A tryptophan on a helix of muconolactone Delta-isomerase offers a broad aromatic face to a binder. Around it, helices and loops mix hydrophobic side chains with glutamates and lysines. The binder here is a 114-residue nanobody, and both chains are numbered sequentially, with no antibody scheme. Nothing has been measured: every structure and effect comes from computational prediction.

The target sequence: MALFHVRMDVAIPRDLDPKVRDETIAKEKAYSQELQRSGKWPEIWRIVGQYSNISIFDVESADELHEILWNLPLFPYMNIEIMPLTKHGSDVK

The starting nanobody: QVQLVETGGGLVQPGGSLRLSCTASGFEYRPFLWTWYRQAPGKQRELVAVIIIIGGSTNYTDSVRGRFTISRDNTKNMVYLQMNSLKPEDTAVYYCNVGNSPSWGQGTQVTVSS

Folding the sequences together gives this model.
């Protein structure tokens, strides 16, 4: 188990063919939902007012996280920031 | 540089079936998302089917839903497109792709004609 906080900021070019844009967004949604259902992507939150999210990934390694992010259909249009996490000593769980 | 090889195309009559195959190599990171596209003469390349490897979820463009099935070989880096009840409007060059790779294979021609 390795936890990562990931911020993704998405900037799709305004002049991208609308058909290509819509197809890519549909692929992204299906992909992210599959990873969420698998337990590898337990949290995704809209950053209010931005085409951006804050996410928590629960994966085996940094290598696995990298594979997941690299395969995002919207990856070419993303700025991604990653912060590794671990359990806090004050955690009551 | 990802290498993609599509096979299995051919000439069939309306109502017929074909099974396309795609192999991928040269990827640095294992692909989790495989896609079939097609391009008819004079038209833009369009998405046909998607499979996401982790859970096996599939998605299809409306015009092929119920007729085409995307699947994968669990023991190889291969995916298939089973095409049933083929129609003349399915005539196109079919391409596969992995992830967000900018690389394309030569494709495989599917022609549905009486």

The first trial pairs F32L in CDR1 with I52V in CDR2. Neither old residue has contacts that can be trusted, since the starting nanobody cannot be placed reliably on the target. With these replacements, predicted binding rises sharply, and the design becomes the running best. L32 nestles among target Y31, E67, I68 and N71, its backbone hydrogen-bonding to N71, while V52 lies against target Y31 and E34. Smaller hydrophobic side chains may fit better around the tyrosine, but this trial cannot divide the credit.

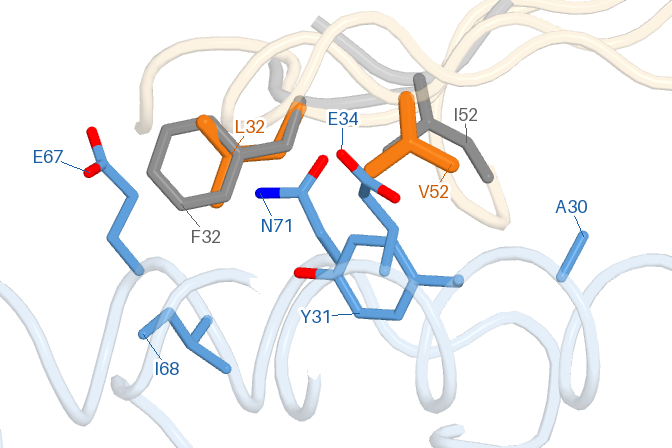
F32L/I52V near target Y31, E34, E67, I68 and N71, with old side chains gray, new ones orange and target residues blue. Dashes in these pictures mark polar contacts in a single prediction; the text goes by what most predictions agree on, which may be fewer bonds.

Y29Q replaces a CDR1 tyrosine that rests against target H66 and W70, the helix tryptophan, and hydrogen-bonds to H66. The computed verdict is a loss, and the tyrosine stays. Glutamine keeps only the contact with W70. A flexible amide may be a poor substitute for a ring on this surface.

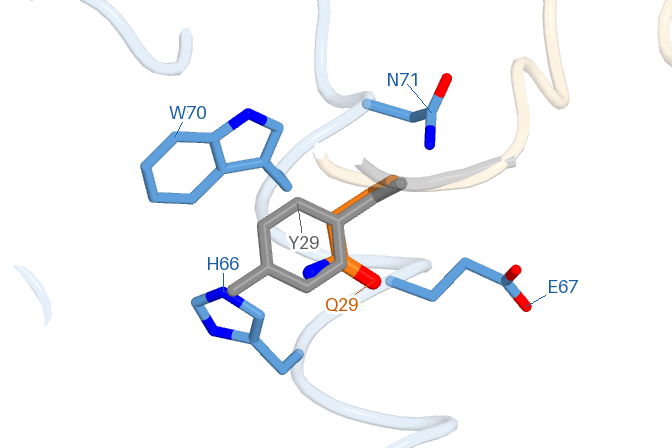
Y29Q with target H66, E67, W70 and N71.

P31I alters a CDR1 proline that only grazes target N71. The modelled grip tightens, and the replacement joins the running best. Isoleucine makes no more contact than proline did, but binder F27 now meets target W70 and N71, and binder Y29 reaches target E67. The benefit is probably indirect: removing proline's backbone constraint may let the loop settle.

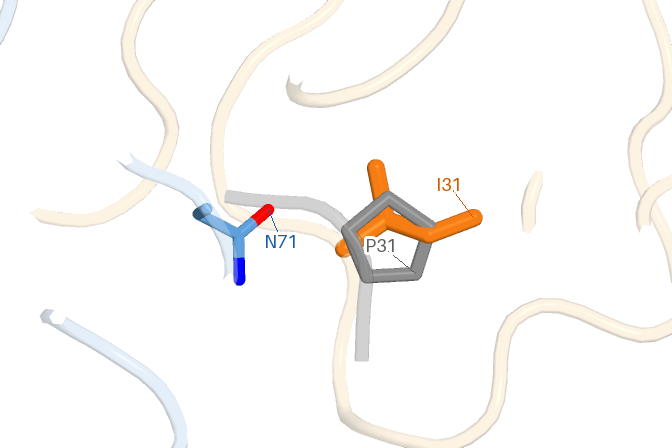
P31I beside target N71.

V50L lengthens a CDR2 side chain that scarcely reaches target K27. This is predicted to strengthen binding, and it too is carried forward. Leucine lies against target K27 and A30, and binder I54 gains contact with target I68. The extra carbon plausibly closes a gap, since alanine and the stem of a lysine both make good nonpolar partners.

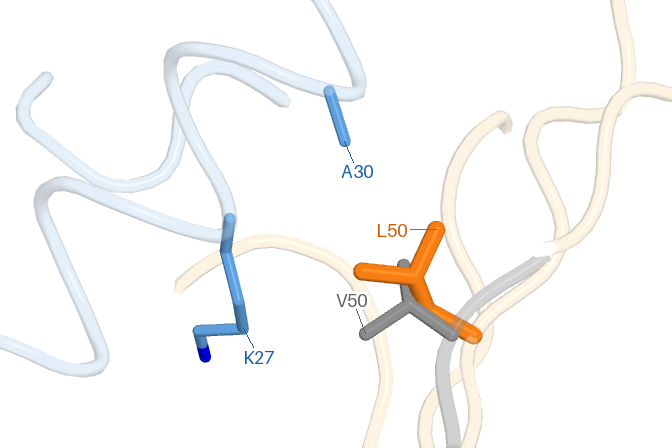
V50L with target K27 and A30.

Y29W enlarges the binder ring that now touches target H66, E67 and W70. Predicted binding stays level, so the running best is unchanged. Tryptophan preserves those contacts, including the hydrogen bond to H66, and extends to target D63, while binder T35 loses touch with target K27. The added surface appears to bring no net benefit.

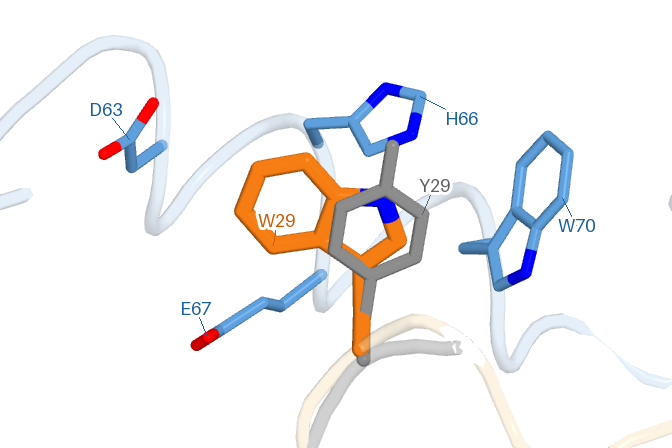
Y29W with target D63, H66, E67 and W70.

I31N/L32H changes neighbors in CDR1: the isoleucine that skims target N71, and the leucine set among target Y31, E67, I68 and N71. The prediction is a large loss, and both are discarded. N31 remains marginal. H32 keeps the backbone bond to N71 and adds a hydrogen bond to E67, but leaves Y31 and I68, and binder F27 comes away from target W70 and N71. The loop may sit less well, though either replacement could be responsible.

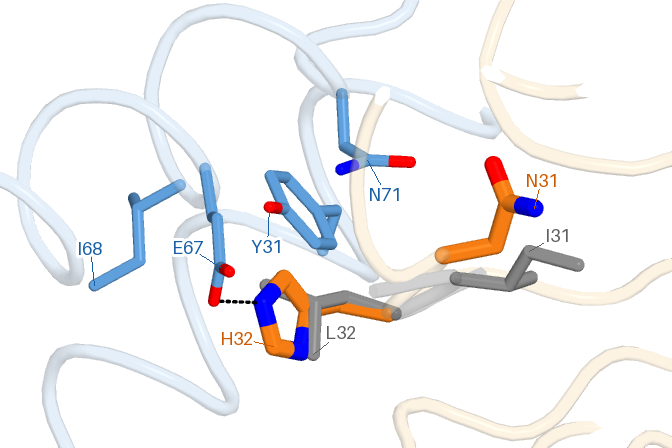
I31N/L32H with target Y31, E67, I68 and N71.

R30Y/I54T exchanges a CDR1 arginine, salt-bridged to target E64 and E67, and a CDR2 isoleucine that leans on target L35 and I68. The computed hold loosens, and the pair is rejected. Y30 still touches E67 and keeps the backbone bond to target N71, but cannot form salt bridges. T54 hydrogen-bonds to E64 and stays on I68, giving up L35. Lost charge pairing or lost hydrophobic cover could each explain the decline, which new contacts elsewhere fail to offset.

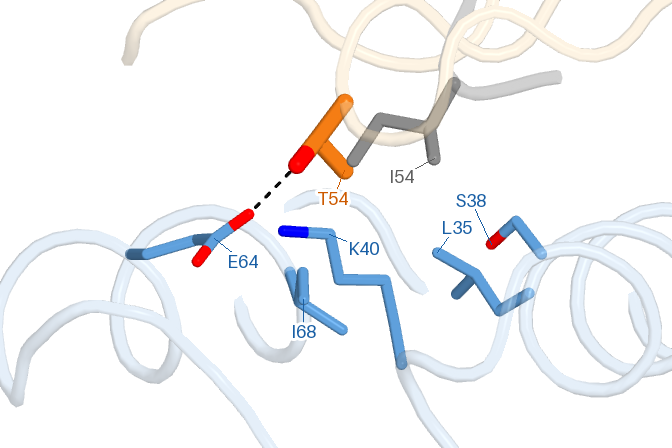
I54T with target L35, S38, K40, E64 and I68.

Y29S strips away the binder ring that lies along target H66, E67 and W70. In the model this leaves binding about as it is, and the running best stands. Serine touches E67 and W70 but loses H66, while binder R30 draws against E67. Neither the ring nor its hydrogen bond therefore seems essential. The contacts do not explain why glutamine fares worse, although it is tested in an earlier design.

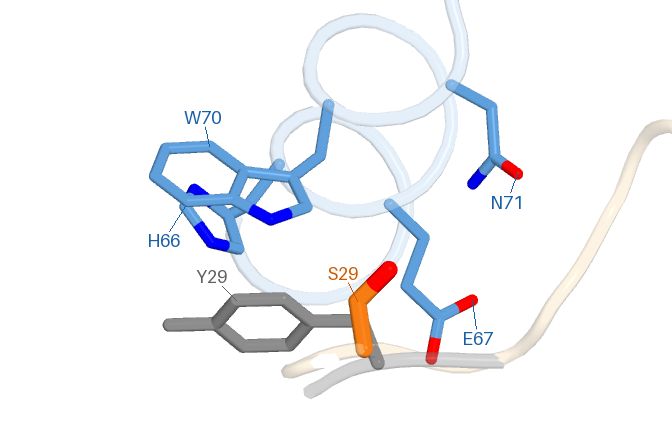
Y29S with target H66, E67, W70 and N71.

V52T swaps a methyl for a hydroxyl on the CDR2 valine touching target Y31 and E34. Predicted binding drops steeply, so valine is retained. Threonine holds on to E34 but loses Y31, and binder F27 parts from target W70 and N71. Because the two side chains are nearly the same shape, polarity is the likely cause: a hydroxyl is costly to bury without a hydrogen-bonding partner.

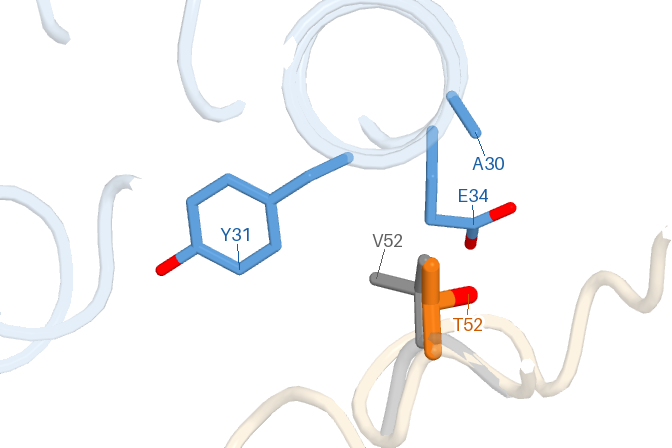
V52T with target A30, Y31 and E34.

E28F/G99Y puts rings in place of a CDR1 glutamate that brushes target W70 and a CDR3 glycine at the fringe of target K27 and N71. The computed result is no real change, and neither is adopted. F28 finds no lasting partner. Y99 settles on W70 and N71 as binder F27 leaves them, and binder N100 gains hydrogen bonds to target K27 and the backbone of P73. One ring may simply be standing in for another.

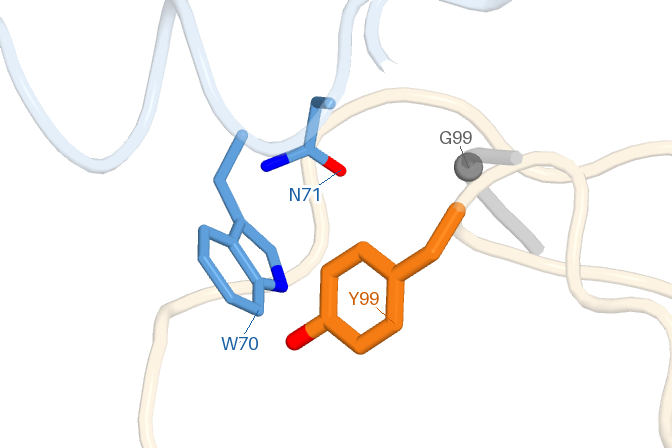
G99Y with target W70 and N71.

G99H changes only that glycine, which hardly meets target K27 and N71. The predicted grip slackens, and glycine stays. Histidine touches N71 without reaching target W70, yet binder F27 still loses both, and binder I54 loses target I68. It appears to displace the phenylalanine without taking over its role.

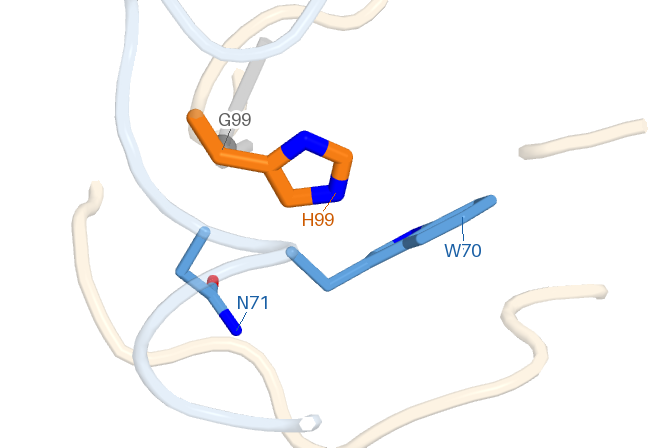
G99H with target W70 and N71.

L32N puts an amide in place of the binder leucine lodged among target Y31, E67, I68 and N71. The expected effect on binding is about nil, and leucine remains. Asparagine gives up E67 and I68, but hydrogen-bonds to Y31 and keeps the backbone bond to N71. A polar group thus seems acceptable here in a side chain of about leucine's size. Binder F27 again leaves target W70 and N71, so that loss need not be damaging in itself.

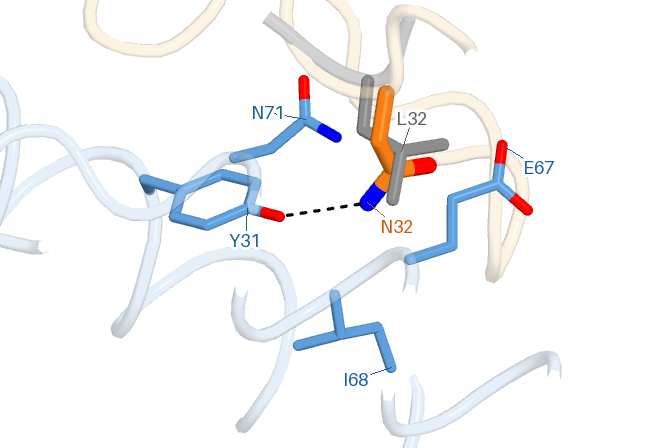
L32N with target Y31, E67, I68 and N71.

T35W greatly enlarges a CDR1 residue that sits against target K27. Modelled binding falls heavily, and the replacement is dropped. Tryptophan touches target K27 and P73, but binder Y37 loses its hydrogen bond to K27, and binder L32 separates from target Y31. Despite a new salt bridge between binder R45 and target E23, the bulky ring probably wedges the interface out of position.

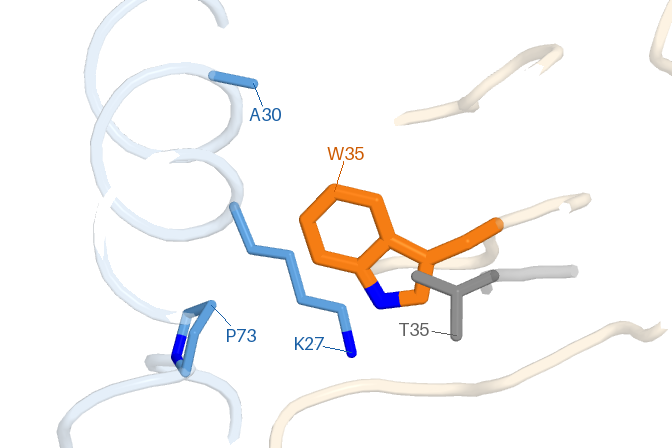
T35W with target K27, A30 and P73.

V52I restores the starting residue in place of the binder valine beside target Y31 and E34. The predicted call is no change, and the running best keeps valine. Isoleucine retains both contacts and adds target A30, while binder S57 loses a hydrogen bond to E34. Either hydrophobic residue seems to serve, which suggests that F32L drives the first trial's gain, although the surrounding design now differs.

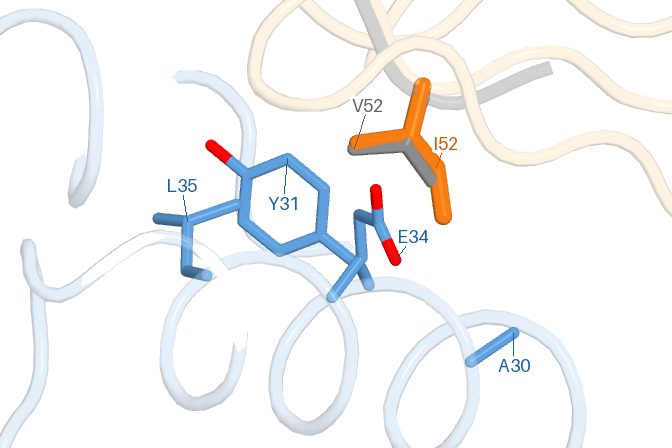
V52I with target A30, Y31, E34 and L35.

N59H alters a CDR2 asparagine in faint contact with target A30. The computed hold is much the same, and the replacement is not kept. Histidine rests more fully on A30 with no other shift in contacts, suggesting a peripheral position where a little more surface matters little.

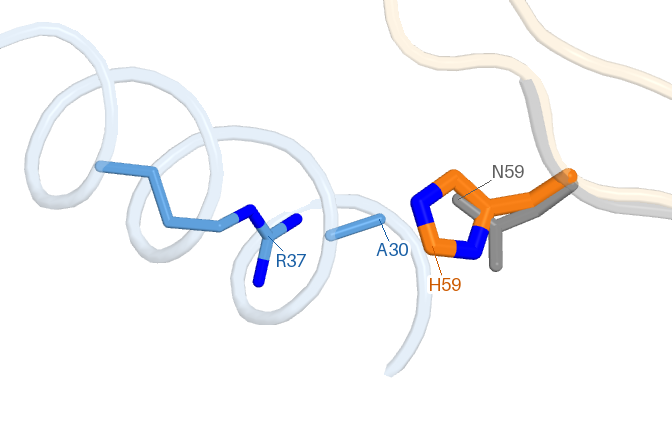
N59H with target A30 and R37.

E28W/N100Y replaces the CDR1 glutamate at the edge of target W70 and a CDR3 asparagine that hydrogen-bonds to the backbone of target W70 and L72 while touching P73 and P76. Together they are predicted to weaken binding greatly, and they are set aside. W28 meets target H66, and Y100 spreads over target P73, F75 and P76, but the asparagine's hydrogen bonds are gone. Binder F27 also leaves target W70 and N71, and binder Y29 loses its bond to H66. Leaving the target backbone unpaired is a plausible cause, though the tryptophan may share the blame.

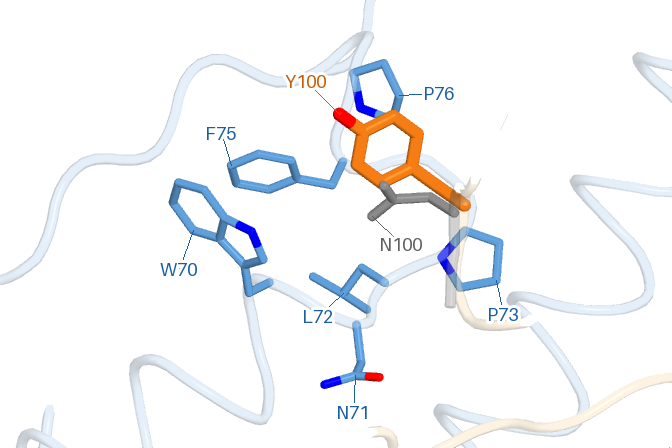
N100Y with target W70, N71, L72, P73, F75 and P76.

The best design overall carries P31I/F32L/V50L/I52V. It has a confidently modelled interface and is predicted to bind far better than the start.

Its sequence: QVQLVETGGGLVQPGGSLRLSCTASGFEYRILLWTWYRQAPGKQRELVALIVIIGGSTNYTDSVRGRFTISRDNTKNMVYLQMNSLKPEDTAVYYCNVGNSPSWGQGTQVTVSS

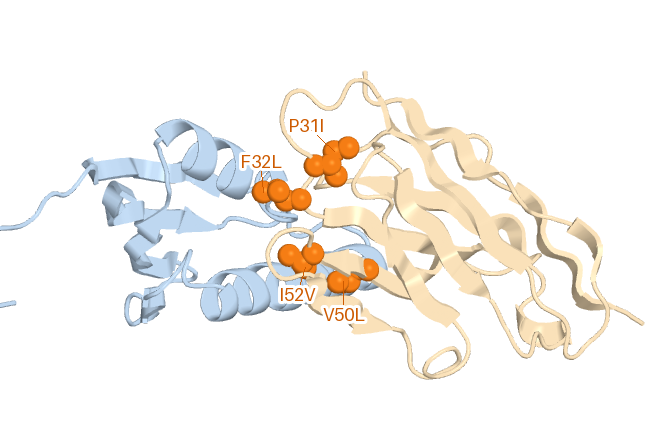
The final complex, with the target pale blue, the binder pale orange and side chains that differ from the start as orange spheres.

The predictions favor moderately sized hydrophobic side chains along the target helix bearing K27, A30 and Y31: leucine at binder position 50, and valine or isoleucine at 52. Binder position 32 accepts leucine or asparagine, both with a backbone bond to target N71, and isoleucine is preferred to proline at 31. Binder F27 and Y29 cover target W70, though 29 also tolerates tryptophan or serine.

Binder R30 pairs with target E64 and E67, I54 covers target L35 and I68, and N100 bonds to the target backbone at W70 and L72. All seem worth preserving, though each is changed only alongside another residue. Binder Y37 and S57 add hydrogen bonds to target K27 and E34 respectively.

The predictions disfavor threonine at binder position 52, tryptophan at 35, histidine at 99 and glutamine at 29, as well as the pairs I31N/L32H, R30Y/I54T and E28W/N100Y. Added bulk at 28 or 59 shows no benefit. On this target, the model rewards a close fit and matched polarity more than extra aromatic surface.